Target, an IDEAL domain-containing protein from Bacillaceae: MIGHYIAAESFEQPINCLCPGGGHSGLLSLQQGDIIEVLDNRKFTIARGWHYLIHINNHWFVYISEKDLEECSRKGQLLSPFDMDLEANYLQFKINEALDGGNESAFHLLTARLKELSGLKESLGNFVKYLPV

Starting nanobody binder, numbered sequentially along the chain: QVQLQESGGGLVQAGGSLRLSCAASGSISIILFTGWYRQAPGKEREFVAGILSDGTTNYADSVKGRFTISRDNDTVYLQMNSLKPEDTAVYYCAALVLSPRTGGRLVGYWGQGTQVTVSS

Predicted structure:
Amino acid sequence: MIGHYIAAESFEQPINCLCPGGGHSGLLSLQQGDIIEVLDNRKFTIARGWHYLIHINNHWFVYISEKDLEECSRKGQLLSPFDMDLEANYLQFKINEALDGGNESAFHLLTARLKELSGLKESLGNFVKYLPV
Amino acid sequence: QVQLQESGGGLVQAGGSLRLSCAASGSISIILFTGWYRQAPGKEREFVAGILSDGTTNYADSVKGRFTISRDNDTVYLQMNSLKPEDTAVYYCAALVLSPRTGGRLVGYWGQGTQVTVSS
């Protein structure tokens, strides 16, 4: 799971503080386009297992459980660059199909989604490209 | 969840052939698109070939006429002919799935990859 991800939608993720003496609960609020770096830095807790340190928009560090990160990915809430490429390839097939069939409404919906994905991928690419050494 | 398992990679001489397989398993009922991607050392992962659920195929320009994607039930194949040293890469299978519990959002699943090495 180590790497850069982008939030595909606005969502809220419950998190637990890794404080001495027990967890406090909190709510991580993410917006579409927020960039999450999953770092190679882990902490283990008996209650919830392994947690990754994440860096949100180069601003906030927070721990999130490995289980919760995997669930966000399974729900399509966090996308890798590879996930975005996979969907973009699919959309290109469907756009070509809509053009061949003269399906104007499908064409407009599919191109709008492809434009949205392209914007997200460009944002992530620019963010990673200009990270400090 | 969908699990993808690639097989068929290996070492082959230039001009040779390999056939990659991607077996899909799990409780997911709707795979909309299956693709093959490859990543050579020091390069970005790139699209190779894809197949829609209706059987429509497309190929990267660099492999057109040499590679053929096909599907038989839950297994997608990539027949690679006339292999070149430039085809050396880790090959990944990927599936785009419509999940009932995501409100219609598409979810990508990836295999672990299989190494293809083409010697000159």

All structures and binding effects here are computational predictions, and none comes from an experiment.

## Variant 1

The predicted outcome for L32T+G50V+L52R+R105P, compared with the starting design, is a large loss. In the starting binder, Leu32 and Leu52 lie against the target's Tyr90, Leu52 also meets Phe93, and Arg105 forms a salt bridge with the target's Glu9. The variant trades away both leucines and that charge while enlarging Gly50. It has no reliable docked structure, and the blame cannot be divided. The starting design remains the incumbent, the best so far.

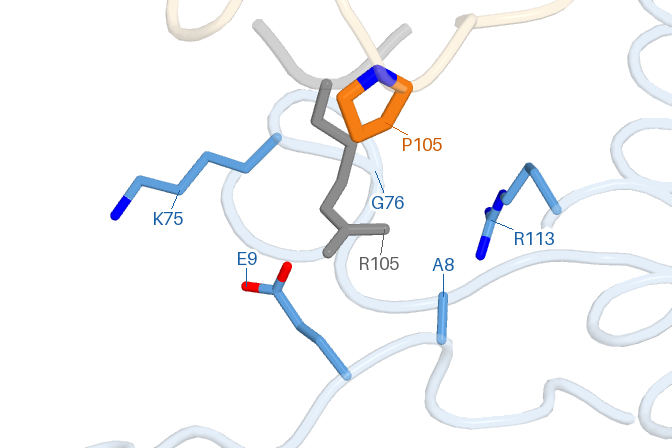
R105P beside target Ala8, Glu9, Lys75, Gly76 and Arg113, with the old side chain gray, the new one orange and target residues blue. The close-ups each come from a single predicted structure, whose polar contacts are dashed; a bond that most other predictions lack is treated as absent in the text.

## Variant 2

With L96E+R105D, the binder is expected to bind less tightly. Its Leu96, in CDR3, rests against the target's Leu86, Glu87 and Tyr90. Glutamate would bring a negative charge into greasy surroundings that already include an acid, and Asp105 would face the target's negative Glu9. Repulsion is plausible at both sites, though the placement is too uncertain to show it.

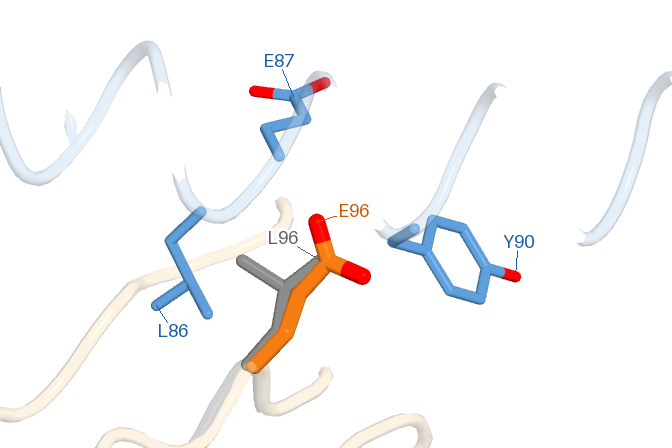
L96E laid onto the earlier pose, with target Leu86, Glu87 and Tyr90.

## Variant 3

After F33I+G50R+T57L+G108R, predicted affinity is much lower. The binder's Phe33, in CDR1, spans the target's Leu86, Asn89, Tyr90 and Phe93, a surface that isoleucine probably covers less well. Binder Gly50 just grazes target Phe93, and Gly108 grazes Asp83 and Leu86. A glycine near the target may mark a spot with no room for arginine. No dependable complex emerges to test either idea.

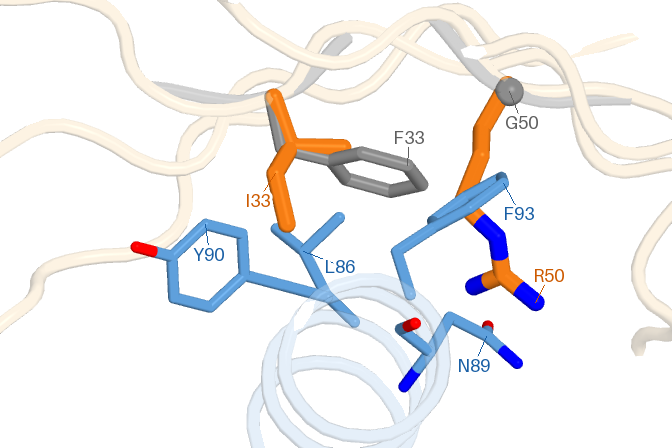
F33I+G50R laid onto the earlier pose, with target Leu86, Asn89, Tyr90 and Phe93.

## Variant 4

If G50Q+D54S+R105Q is made, the binder is predicted to bind far worse. Removing its Asp54 should ease repulsion from the target's Glu97, but neutral Gln105 cannot keep the salt bridge to Glu9, and position 50 again grows. The binder cannot be placed with confidence, so any benefit of Ser54 is hidden.

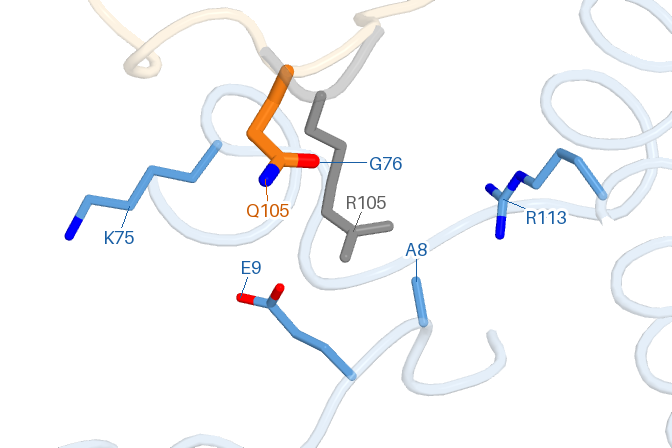
R105Q laid onto the earlier pose, with target Ala8, Glu9, Lys75, Gly76 and Arg113.

## Variant 5

Where F33Y+L52D+T102N is made, predicted affinity climbs. The binder's Tyr33 keeps the ring and its contacts with target Leu86, Asn89, Tyr90 and Phe93. Asp52, in CDR2, still touches the target's Phe93 but gives up Tyr90 and sits near the like-charged Glu97. Asn102 loses threonine's contact with target Lys75. These contacts do not explain the gain. This variant becomes the incumbent.

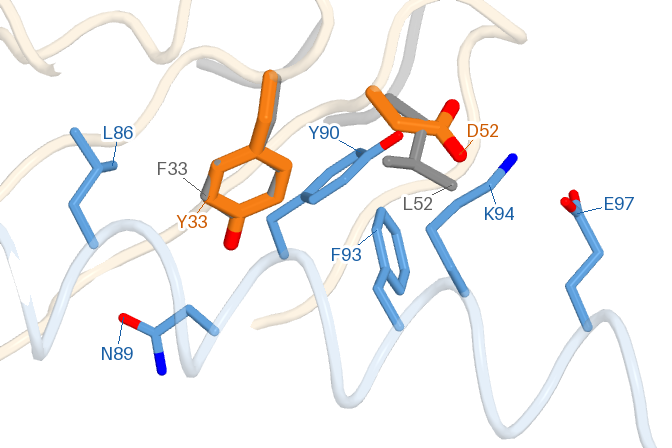
F33Y+L52D with target Leu86, Asn89, Tyr90, Phe93, Lys94 and Glu97.

## Variant 6

The computed outcome for T56G+R101V, against the incumbent, is a large gain. The binder's Arg101 had a salt bridge with target Glu71; Val101 instead leans on Lys75, whose long hydrocarbon stem can suit a small nonpolar partner. Gly56 only brushes target Phe93, which threonine contacted more fully.

The effects spread. Binder Asp52 now forms a salt bridge with target Lys94, and Ser99 and Asn102 hydrogen-bond to the target backbone at Arg74 and Lys75, respectively. Binder Asp54 is no longer close to Glu97, while Tyr33 lets go of Phe93 and Arg105 of Gly76. The smaller side chains may let both loops settle better, although neither mutation is isolated. Both are carried forward.

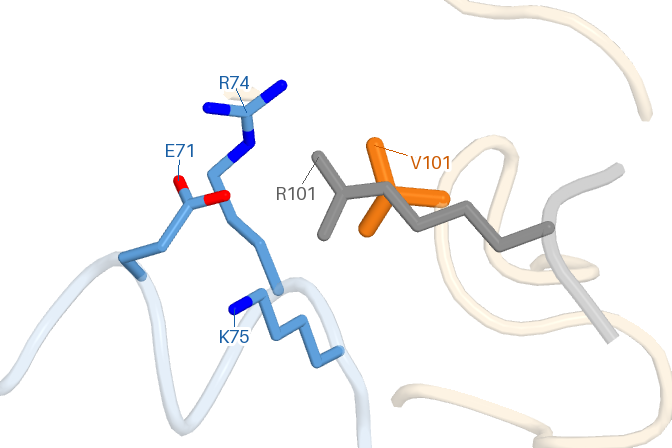
R101V with target Glu71, Arg74 and Lys75.

## Variant 7

With N58Y+V101G, the binder is expected to bind less tightly. Its Asn58 had touched target Phe93, and Val101 had touched Lys75. Now the binder docks differently, with Tyr58 against the target's Leu53 and Gly101 holding no steady contact. Extra bulk in CDR2 or a lost foothold in CDR3 could each unsettle the earlier arrangement.

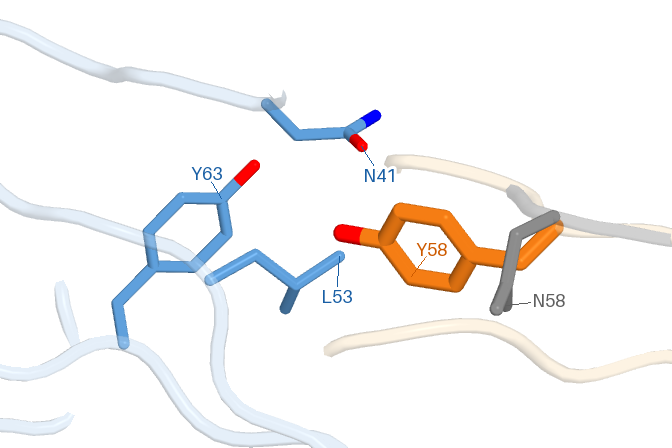
N58Y with target Asn41, Leu53 and Tyr63, the old binder laid onto the new pose.

## Variant 8

After T57Y+R105M+V107K+G108N, modelled affinity is much lower. The binder's Met105 abandons target Glu9 for Lys75, and Lys107 puts a positive charge against target Arg74, where valine lay. Tyr57 still only skims Phe93. There are additions, as Asn108 meets target Asp83 and Leu86 and binder Asp54 pairs with Lys94. However, the hold of Ser99, Val101 and Asn102 on the target's Arg74 and Lys75 disappears, which probably costs more than the additions bring.

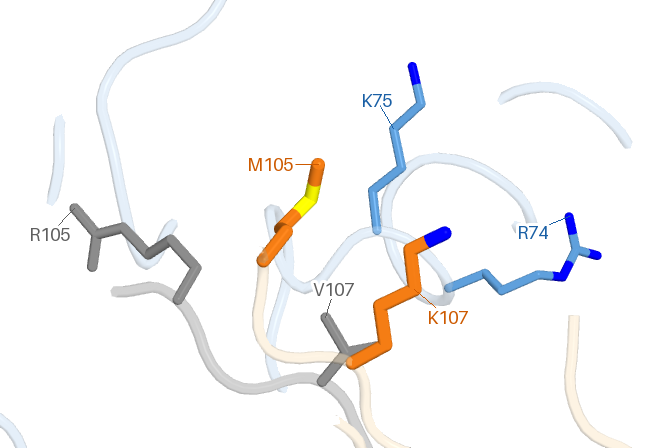
R105M+V107K with target Arg74 and Lys75, the old binder laid onto the new pose.

## Variant 9

If L32F+T57I is made, the binder is predicted to bind worse. Its Leu32 sat against target Tyr90, but Phe32 lands on Ile15, Asn16 and Cys17 in a different binding arrangement. Ile57 loses even threonine's faint contact with target Phe93. A ring beside a tyrosine sounds attractive, yet this one may be too large for the original fit.

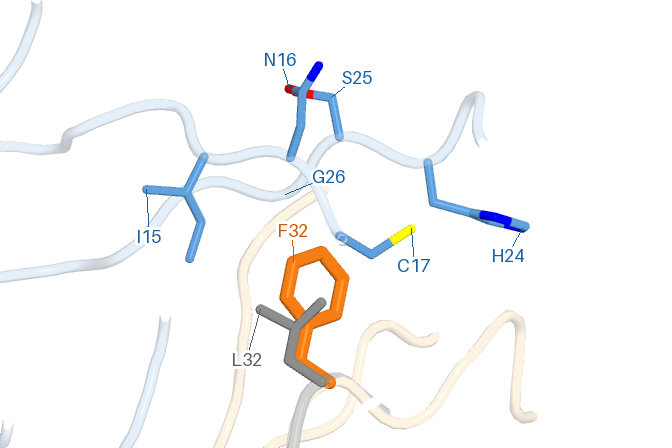
L32F with target Ile15, Asn16, Cys17 and residues 24 to 26, the old binder laid onto the new pose.

## Variant 10

Where L32F+Y33R+L106V is made, predicted affinity slips. The binder again relocates, with Phe32 on the target's Ile15, Asn16 and Cys17. Arg33 meets target Phe61 in place of Leu86 and Tyr90. Val106 leaves target Glu87 and Tyr90 for Ile15 and Gly26, and makes a backbone hydrogen bond with Leu27. Phe32 is common to this variant and the previous one, making it a suspect for the move.

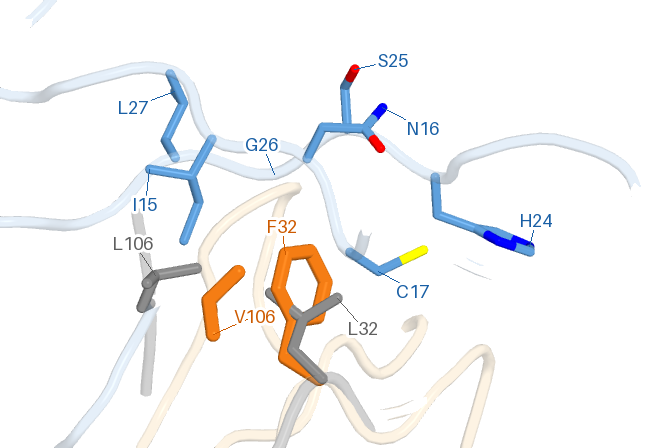
L32F+L106V with target residues 15 to 17 and 24 to 27, the old binder laid onto the new pose.

## Variant 11

The predicted outcome for N58I+R105Y+L106R+G108N, relative to the incumbent, is a large loss. Tyr105 cannot supply the charge that paired with target Glu9. Arg106 might seem a good partner for target Glu87, but the leucine it replaces also covers Tyr90. With the binder's contact to Phe93 at position 58 altered too, and no trustworthy docking, the causes stay entangled.

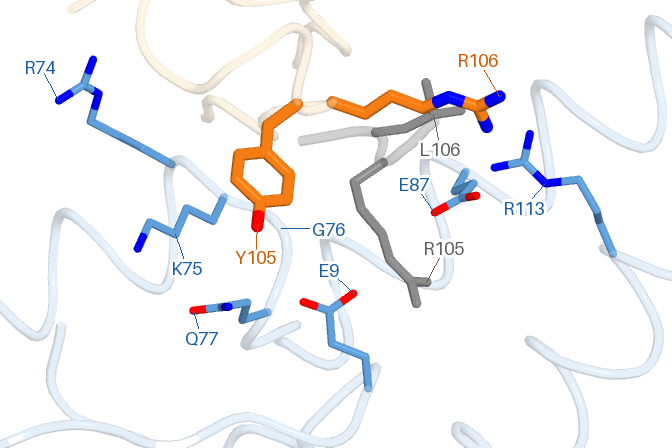
R105Y+L106R laid onto the earlier pose, with target residues including Glu9, Lys75, Glu87 and Arg113.

## Variant 12

With D52I+T57I, the binder is expected to bind less tightly. Its Ile52 touches the target's Tyr90, Phe93 and Lys94, but cannot make aspartate's salt bridge to Lys94. Ile57 merely grazes Phe93. Binder Asp54 returns to the vicinity of target Glu97, and although Arg105 regains Gly76, Ser99, Val101 and Asn102 release Arg74 and Lys75. The charge pair may help position the whole binder in a way that extra hydrophobic contact does not.

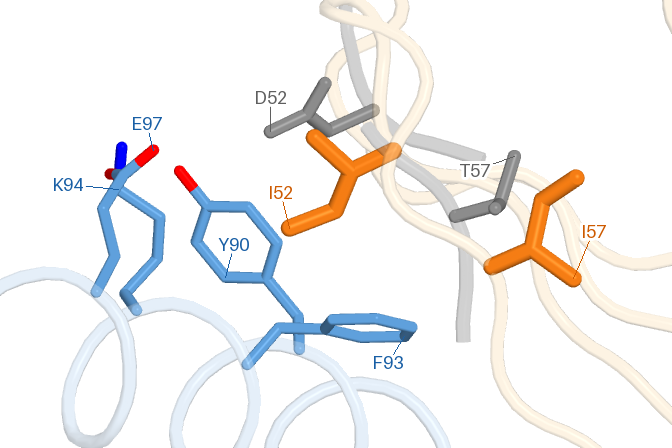
D52I+T57I with target Tyr90, Phe93, Lys94 and Glu97.

## Variant 13

After I28T+L98P+G103P+G104R, predicted affinity is higher. None of the new binder side chains touches the target steadily, and the backbone hydrogen bond from Gly104 to target Arg113 is lost, so direct contacts do not account for the result. Prolines restrict backbone motion, and adding them while removing glycines may hold CDR3 closer to its bound shape. All four mutations enter the incumbent.

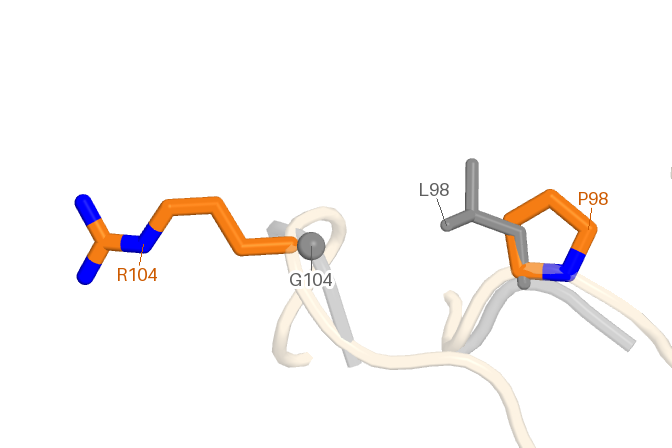
G104R+L98P, with no target residue close enough to be drawn.

## Variant 14

If G56P+L96F+R105Q+L106I is made, the binder is predicted to bind far worse. In the incumbent, Arg105 both pairs with target Glu9 and hydrogen-bonds to the backbone of Ala8; glutamine is shorter and uncharged. The variant also reshapes both binder leucines that meet target Glu87 and Tyr90, and puts a rigid proline into CDR2. No convincing bound structure results, leaving several possible culprits.

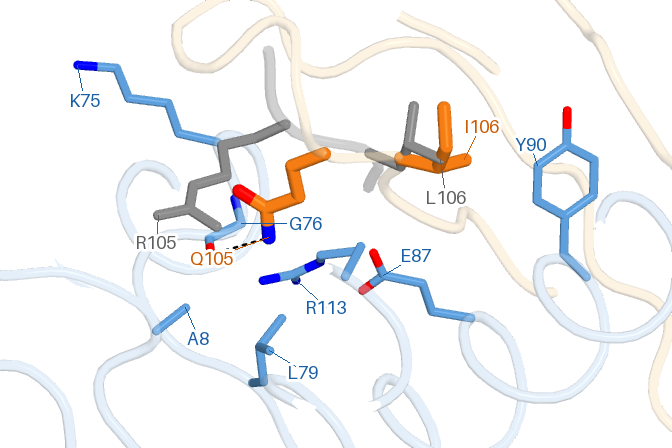
R105Q+L106I with target residues including Ala8, Lys75, Glu87, Tyr90 and Arg113.

## Variant 15

Where L32G+L96F+N102I is made, computed affinity falls steeply. The binder's Gly32 has no side chain to reach target Tyr90, and Ile102 loses asparagine's hydrogen bond to the Lys75 backbone. Phe96 keeps leucine's partners, target Leu86, Glu87 and Tyr90, but its bulk may displace neighboring residues. Consistent with a shifted CDR3, binder Leu106 leaves Glu87, and Ser99 and Arg105 lose their hydrogen bonds to the target backbone.

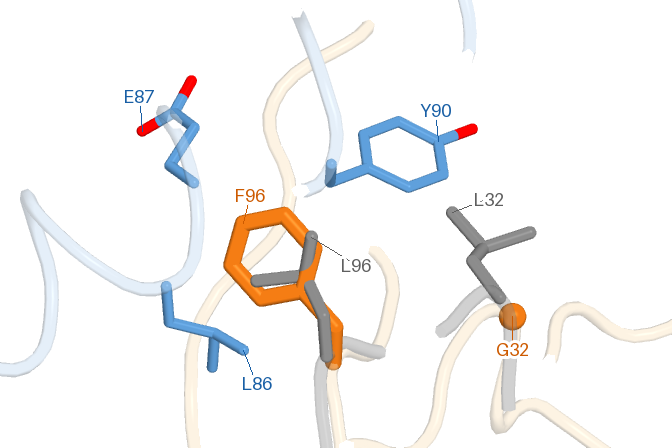
L96F+L32G with target Leu86, Glu87 and Tyr90.

## Variant 16

The predicted outcome for Y33F+V97A, against the incumbent, is a wash. The binder's Phe33 meets target Leu86, Asn89 and Tyr90 just as tyrosine does, suggesting that the hydroxyl is dispensable. Position 97 has no steady contact either way. Binder Ser99 gains contact with target Lys75, while Arg105 loses its hydrogen bond to Ala8. The incumbent stays.

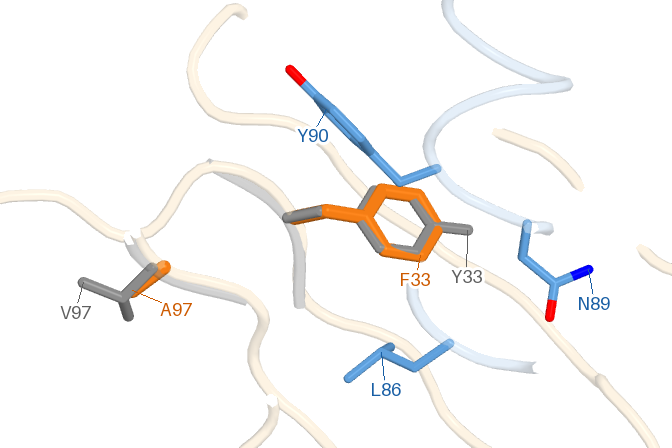
Y33F+V97A with target Leu86, Asn89 and Tyr90.

## Variant 17

With L32I+D54E, the binder is expected to bind about as tightly. Its Ile32 keeps the contact with target Tyr90, and Glu54 escapes Glu97 without finding a steady partner. Binder Ser99 moves its hydrogen bond from the target's Arg74 backbone to that of Lys75, Asn102 bonds to Glu9, and Arg105 adds a salt bridge with Glu116, while Tyr33 loses Asn89. The rearrangements bring no clear net benefit, and the incumbent stays.

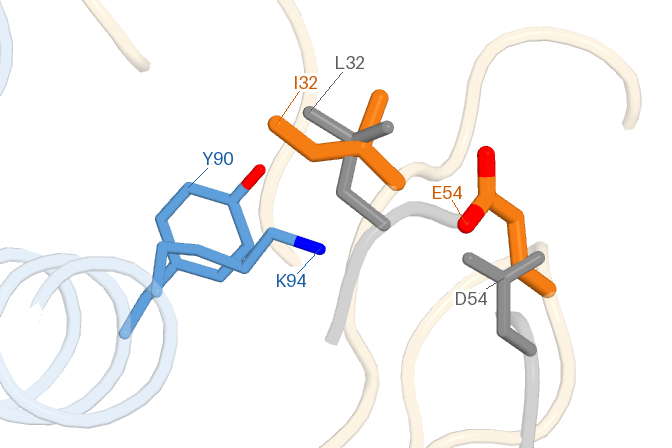
L32I+D54E with target Tyr90 and Lys94.

## What this target wants

The best design is variant 13, carrying I28T+F33Y+L52D+T56G+L98P+R101V+T102N+G103P+G104R. It has a confidently modelled interface and is predicted to bind far better than the starting design.

Final sequence: QVQLQESGGGLVQAGGSLRLSCAASGSTSIILYTGWYRQAPGKEREFVAGIDSDGGTNYADSVKGRFTISRDNDTVYLQMNSLKPEDTAVYYCAALVPSPVNPRRLVGYWGQGTQVTVSS

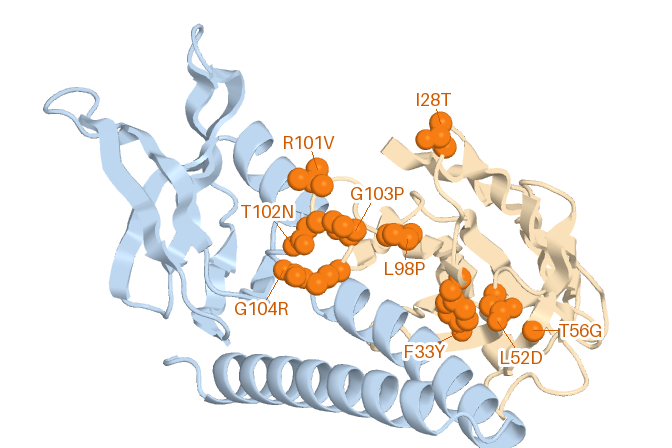
The final complex, with the target pale blue, the binder pale orange and side chains that differ from the start as orange spheres.

The predictions favor covering the target's helical surface at Phe82, Leu86, Tyr90 and Phe93 with well-fitted, mostly nonpolar side chains. On the binder, that means leucine or isoleucine at 32, tyrosine or phenylalanine at 33, and leucines at 96 and 106. Binder Ala94 and the framework residues Tyr37, Arg45, Phe47 and Trp110 complete this face, with Tyr37 hydrogen-bonding to target Asn89 and Trp110 to Asp83; none of these was varied.

Around that core, the predictions favor binder Asp52 opposite target Lys94 and Arg105 opposite Glu9. They also favor a CDR3 that grips the target's Arg74 and Lys75 through a small nonpolar Val101 and hydrogen bonds from Ser99 and Asn102, perhaps steadied by prolines.

The changes to avoid are replacing the binder's Arg105, Leu96 or Leu106, enlarging Gly50 or Gly108, adding bulk at 57 or 58, and putting phenylalanine or a much smaller residue at 32. Every variant with such a change lost predicted affinity, though each carried other mutations too, so these warnings are inferences from recurring patterns.